# Designing a nanobody against a Chloroflexota amino acid transporter

The target is a protein from Chloroflexota annotated as an amino acid transporter, and its sequence here may represent only one domain. The site consists of a helix end and the loop that follows it, flanked by a second helix and a strand with its adjoining loop.

Target sequence: MTFPYTHWKPLALDEAAQLFRDAPFAWGVAGGYAVEQFLGAPIREHDDIDIVVFREDQRKVQGWLSGWQLFAADPPGTLRPWSSSEWLPFGIHDIWGHRAGADAWELQLMLLEADGDEWFSRRDARVRGLRKELLVRYGDLPCIRIDVQLMYKARGNRPKDQIDFQASLPLLTPEARAWLRQALRYEHPAGHPWLAALK

Starting nanobody: QVQLQESGGGLVQPGGSLRLSCAASGFTISEYTMYWVRQAPEKGLEWVSTIFWNIGLTYYKDSVKGRFTVSRDNAKNTLYLQMNSLKPEDAAQYYCATIRYLETRKTYRGQGTQVTVSS

In silico complex, binder last:
Amino acid sequence: MTFPYTHWKPLALDEAAQLFRDAPFAWGVAGGYAVEQFLGAPIREHDDIDIVVFREDQRKVQGWLSGWQLFAADPPGTLRPWSSSEWLPFGIHDIWGHRAGADAWELQLMLLEADGDEWFSRRDARVRGLRKELLVRYGDLPCIRIDVQLMYKARGNRPKDQIDFQASLPLLTPEARAWLRQALRYEHPAGHPWLAALK
Amino acid sequence: QVQLQESGGGLVQPGGSLRLSCAASGFTISEYTMYWVRQAPEKGLEWVSTIFWNIGLTYYKDSVKGRFTVSRDNAKNTLYLQMNSLKPEDAAQYYCATIRYLETRKTYRGQGTQVTVSS
């Protein structure tokens, strides 16, 4: 039983945080809420809620969300049921879900890639770093580090991604600017509009 | 000790104006991002407007953009929300808020001030 891809009633941030509290796997808030946590205040409304987990933990994730119906984006642009016994391979990394009985999409999960102690971008493995440094805590809430989150938003560069980038830019450390600049050069060899602002 | 006290609410007709004030004590508002939220009966908190600490950038919920203006007076340690062209849907309890980034990431919010819009 699927819904139109635009029909969302996302979990509130605190509901999502409570859902994953005490989970026996690494997780973090991503997307617009990760930017909001970095900024320390809202700057726009949000239409969805994004959580990242590592691919290697997917069976633990399935067990933790046993009351949910989960759908993998496979092929891209479509959603199919993700069976609780199925292992999702590299290349399938975007999962949508809702609680049983819900009438809208409530949660998005993204599978992160790792190689031992390092995470890496599925788009270009030269973009990588230590797993333990990928998530930053704001209080008890783990979130994707801002430079990595902006790297993900650069691909789509939607109006809301531009808002997030412009608001974050004056607060980026020199180290975060340099990291993001290099990540964008790797992932966008033809150039990217944000590079001029990251000098 | 951090304290926020909102004032300036009241009864206005549709199309009218109010200026809300948020007096802060226990911290310097120019060093923290400040924002306004509101709550109508039987609804959750709704974000209204934000002013950033370092460069004074302002952001607004789409439905109030062009009608509301957030500002601050650093000498008085006071945040303001100028509300023009008020509509019935703007009626709510209004709160100012800040978030302490340090160790606790605790949100501070005052007791609120009521805005009522009636024809």

Every structure and binding outcome here comes from computation rather than experiment. Residues are numbered sequentially along each chain, without an antibody numbering scheme.

In the starting model, binder T33, Y35, W47, T50, F52, Y59, K61 and I99 meet the target stretch from L39 to E45. Binder W53 and I55 rest on target L171 and P170, while binder R105 reaches target Q37, Y138 and G139. All replacements are in the binder. Each trial is built on, and compared with, the current lead, which is initially the starting nanobody.

## Trial 1

Would swapping the current lead for the T50->V, Y101->F, E103->D variant improve binding?

Result: No, a large setback is predicted. T50 in CDR2 hydrogen bonds to the backbone of target P42, and valine has a similar shape but no hydroxyl. In CDR3, Y101 has no stable contact and E103 only grazes target G139. The variant cannot be placed reliably on the target. The missing hydroxyl is a plausible cause, but it is not tested alone.

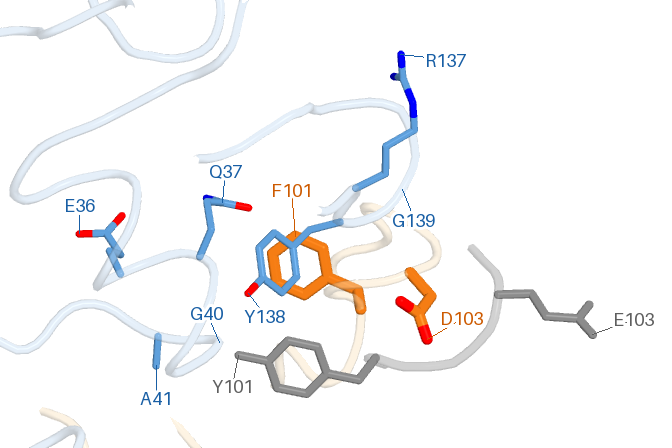
Y101->F and E103->D are overlaid on the lead's pose near target Q37, Y138 and G139, with old side chains gray, new ones orange and target residues blue. Throughout, dashed lines are the polar contacts of just the one model drawn; a bond that most other predictions lack is treated as absent in the text.

## Trial 2

Would the Y59->I, R105->F variant be preferred over the current lead?

Result: No, the lead is predicted to bind far better. Y59 in CDR2 lies against target I43. R105 in CDR3 hydrogen bonds to the backbone and side chain of target Q37 and leans on Y138 and G139. Phenylalanine cannot supply those bonds, and isoleucine has less reach than tyrosine. Either change may explain why no dependable binding arrangement emerges.

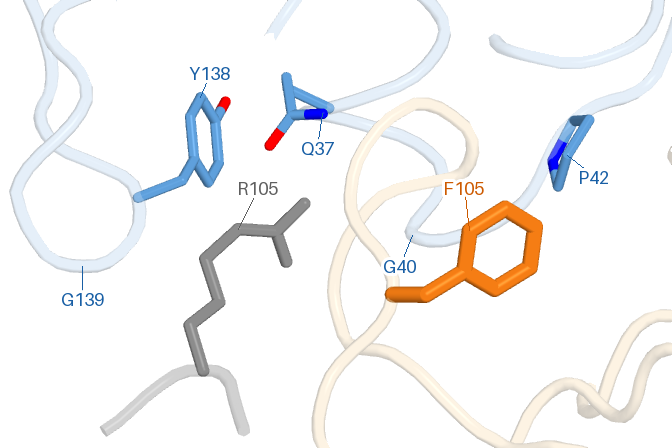
R105->F is overlaid on the lead's pose beside target Q37, Y138 and G139.

## Trial 3

Suppose we need a binder at least as good as the current lead. Does Y101->M clear that bar?

Result: No, it is predicted to fall short. Y101 has no lasting partner on the target, yet with methionine the binder's placement becomes uncertain. The contacts do not explain this loss.

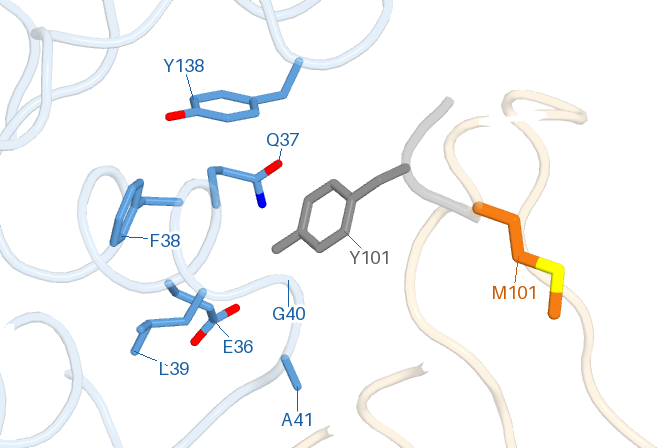
Y101->M is overlaid on the lead's pose near target Q37, F38 and L39.

## Trial 4

What is the expected effect of Y35->T, N54->I and I99->Q on binding?

Result: They are expected to diminish it greatly. Y35 in CDR1 covers target A41 and P42, I99 in CDR3 sits against target G40, and N54 in CDR2 just brushes target P170 and L171. The variant yields no trustworthy complex. Shrinking the aromatic residue and making position 99 polar could both loosen the fit around the loop, though the effects cannot be separated.

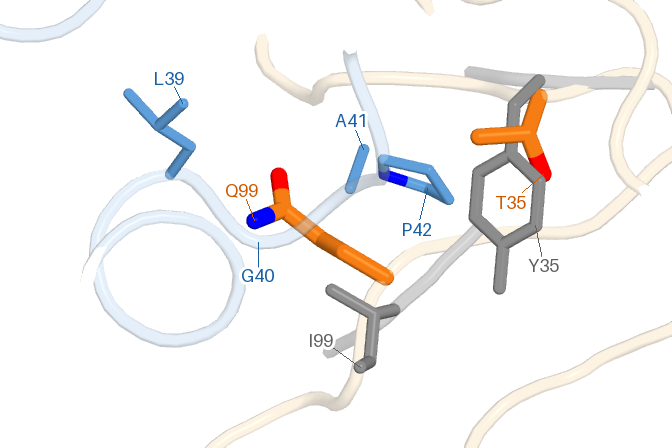
Y35->T and I99->Q are overlaid on the lead's pose by target G40, A41 and P42.

## Trial 5

Does Y35->F reduce the binder's affinity for the target?

Result: Yes, predicted affinity drops sharply. Phenylalanine keeps the ring that meets target A41 and P42, but the model no longer settles on a binding position. This points to the tyrosine hydroxyl. It makes no identified hydrogen bond to the target, so it may instead help organize the binder's own surface.

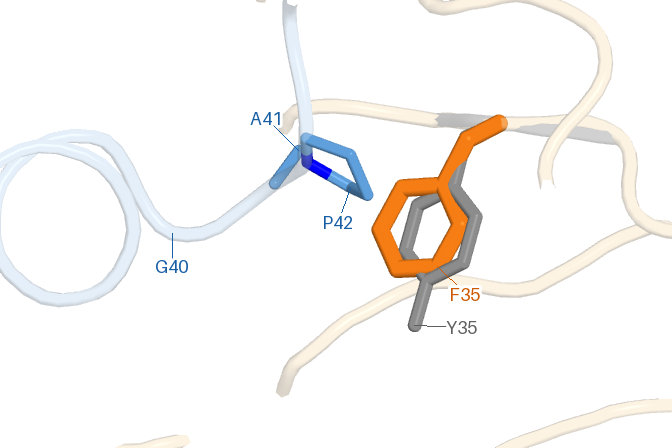
Y35->F is overlaid on the lead's pose next to target G40, A41 and P42.

## Trial 6

Would trading the current lead for the T50->M, R105->Y variant be an improvement?

Result: No, it is a large computed setback, with no reliable placement. Methionine is bulkier than threonine and lacks the hydroxyl that bonds to target P42. Tyrosine can donate a hydrogen bond, but probably cannot reproduce arginine's geometry at target Q37. Either replacement could be responsible.

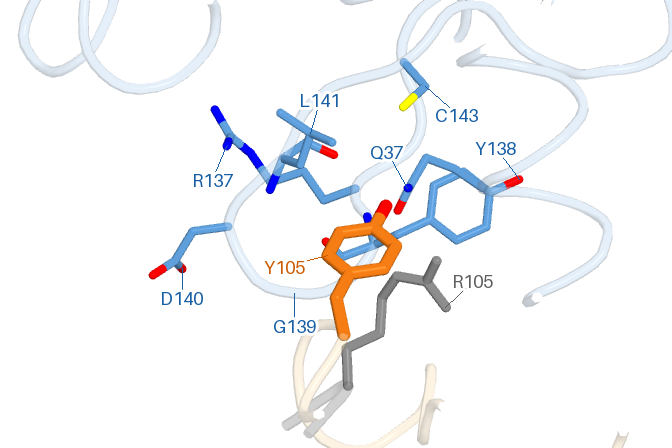
R105->Y is overlaid on the lead's pose among target Q37, Y138 and G139.

## Trial 7

Would the Y101->V variant be preferred over the current lead for engaging the target?

Result: No, the two are predicted to bind about equally, so the lead stays. Neither tyrosine nor valine holds a consistent contact here. Binder R105 loses its packing against target G139 at little apparent cost. Position 101 seems not to need a ring, so ring loss alone cannot explain trial 3.

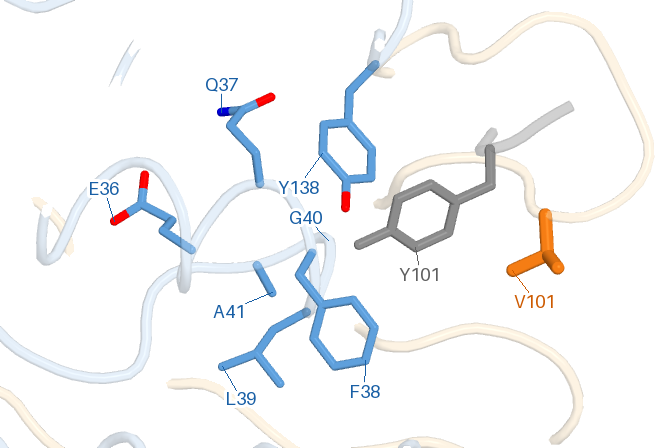
Y101->V is shown with target Q37, F38, L39 and G40.

## Trial 8

Is the R105->G variant at least as good as the current lead?

Result: No, its modelled binding falls short. Glycine removes the side chain that reaches target Q37, Y138 and G139, and the complex becomes uncertain. This lone replacement supports a role for arginine, although glycine's flexibility may also unsettle CDR3.

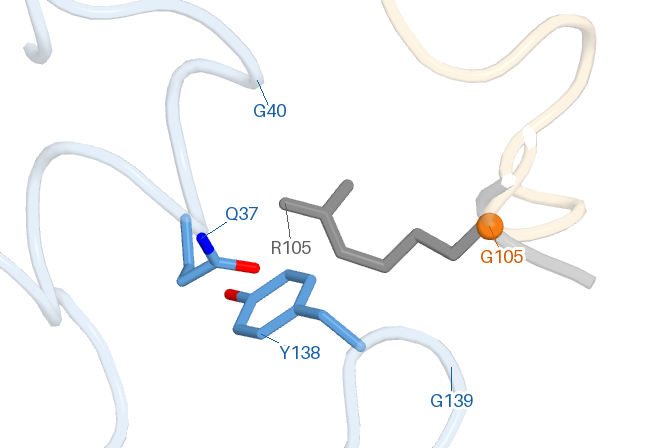
R105->G is shown with target Q37, Y138 and G139.

## Trial 9

In short, how should T50->G with E103->T affect binding?

Result: Binding is expected to weaken greatly, and no convincing complex forms in the model. Glycine has no side chain to bond to the backbone of target P42, whereas E103 has only a glancing contact with target G139 to lose. Position 50 is the likelier cause, but position 103 changes too, as in trial 1.

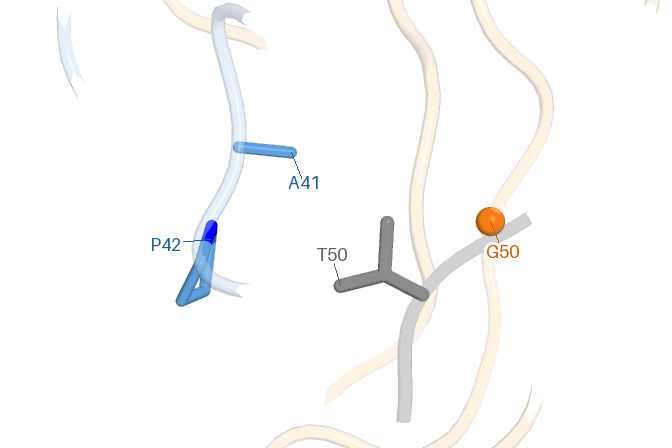
T50->G is shown with target A41 and P42.

## Trial 10

Do N54->V and R105->K reduce affinity?

Result: Yes, computed affinity decreases, and the binder's position is unresolved. N54 is marginal at target P170 and L171. Lysine retains the charge of R105 but lacks its flat, branched hydrogen-bonding tip. Charge alone may therefore be insufficient at target Q37 and Y138, though V54 could share the blame.

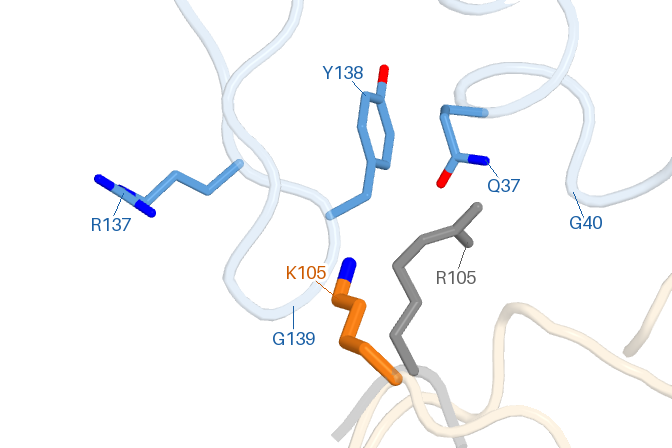
R105->K is shown with target Q37, Y138 and G139.

## Trial 11

Would switching to the T33->D, F52->L, R105->H variant improve on the current lead?

Result: No, the prediction is a large setback. T33 in CDR1 touches target A41, and F52 in CDR2 rests on target L39 and I43. Aspartate brings charge to a nonpolar contact, leucine removes a ring, and histidine is probably too short to stand in for R105. Without a credible complex, these remain candidate causes.

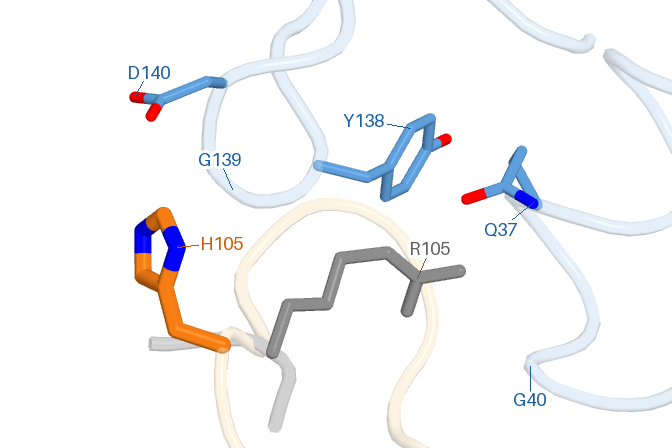
R105->H is overlaid on the lead's pose near target Q37, Y138 and G139.

## Trial 12

Is the Y59->F, Y101->M variant preferable to the current lead?

Result: No, the lead is predicted to bind better. F59 keeps target I43 and adds I163 and A167, while M101 skims target F38 and L39. However, binder R105 loses its bond to the side chain of target Q37 and its contact with G139. Extra packing need not mean a better design. Since M101 is unfavorable alone, F59 cannot be singled out.

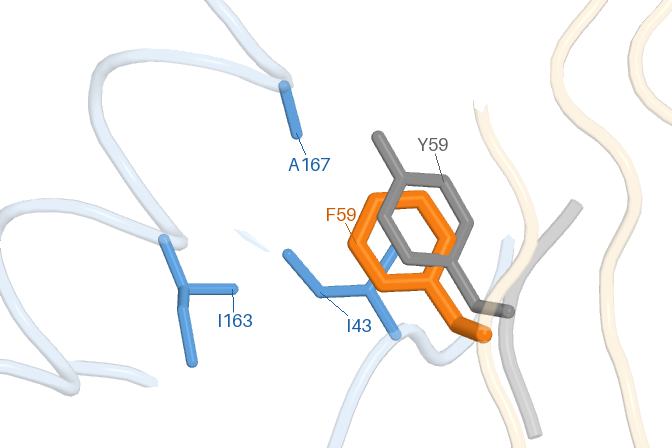
Y59->F is shown with target I43, I163 and A167.

## Trial 13

Does the T33->V, Y101->R variant clear the bar set by the current lead?

Result: Yes, it is predicted to surpass it, and both replacements carry forward. V33 meets target A41 as threonine does, and a methyl in place of a hydroxyl may suit that nonpolar neighbor. R101, like the tyrosine, has no stable contact in this model. With the partners unchanged, neither replacement can claim the gain.

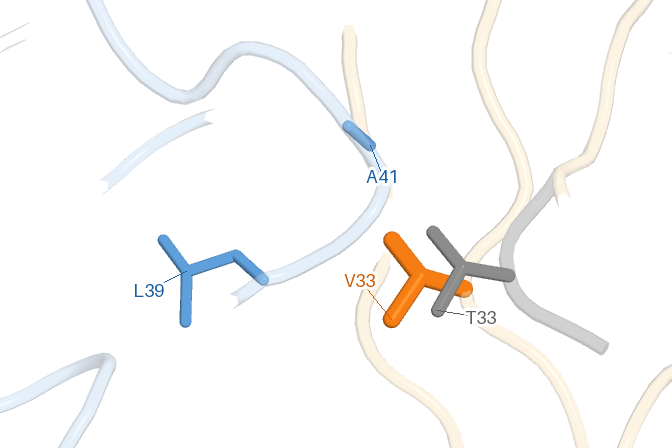
T33->V is shown with target L39 and A41.

## Trial 14

What effect on binding is expected from F52->M, G56->S and I99->L?

Result: They are expected to enhance it, and the variant becomes the current lead. Where F52 presses on target L39 and I43, M52 only grazes L39 and A167. Position 56 in CDR2 remains without a regular partner, and L99 keeps the contact with target G40. Binder Y59 now also reaches target I163, suggesting a small adjustment in fit that cannot be assigned to one replacement.

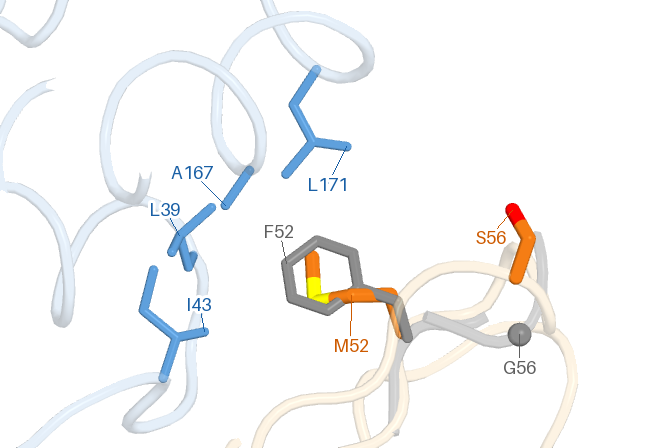
F52->M and G56->S are shown with target L39, I43, A167 and L171.

## Trial 15

Does L102->E reduce the binder's affinity?

Result: No, predicted affinity increases, and the replacement is kept. Neither residue at this CDR3 position holds a lasting target contact, so the contacts do not explain the gain. Glutamate might suit a solvent-facing position or alter the loop's shape.

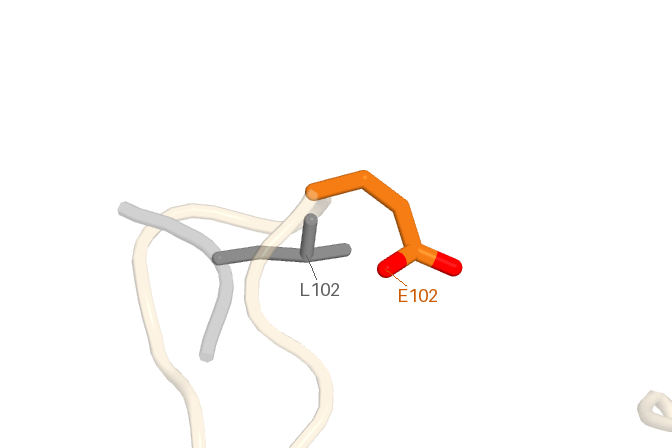
L102->E is shown with no target residue close enough to be drawn.

## The resulting design and its interface

The best design comes from trial 15. It carries T33->V, F52->M, G56->S, I99->L, Y101->R and L102->E, and is predicted to bind far better than the start.

Final sequence: QVQLQESGGGLVQPGGSLRLSCAASGFTISEYVMYWVRQAPEKGLEWVSTIMWNISLTYYKDSVKGRFTVSRDNAKNTLYLQMNSLKPEDAAQYYCATLRREETRKTYRGQGTQVTVSS

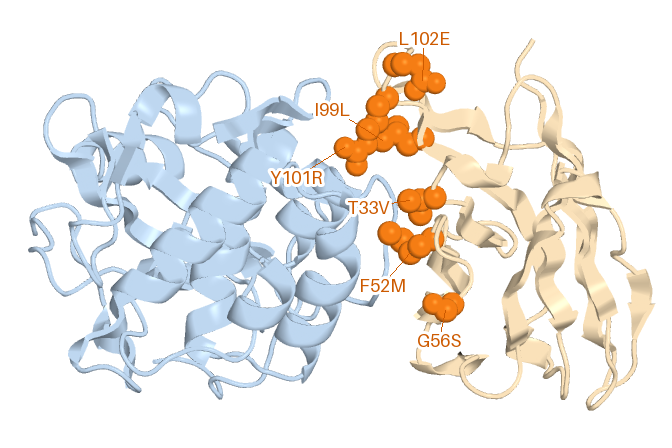
The whole final complex has the target in pale blue, the binder in pale orange and the side chains that differ from the start as orange spheres.

The interface is modelled with confidence. Binder R101 now hydrogen bonds to the backbone of target F38 and L39, contacts absent when it first appears. Arginine suits such a helix end, where backbone carbonyls are often exposed.

The predictions favor nonpolar and aromatic packing along the target loop: binder L99 on G40, V33 on A41, Y35 on A41 and P42, and framework W47 along P42 to E45. Binder Y59 spans target I43 and I163, and binder W53 covers target L171.

They also favor hydrogen bonds to the target backbone, from the binder's T50 hydroxyl and from R101 and R105, the latter still resting on target Y138. Framework K61 forms a salt bridge with target E45, while binder D62 makes a backbone hydrogen bond to E45 despite their like charges.

The predictions most directly discourage Y35->F, Y101->M and R105->G. Every other replacement of T50 or R105 also fares worse, though always in combination. The favored binder keeps Y35, T50 and R105 and varies the positions around them.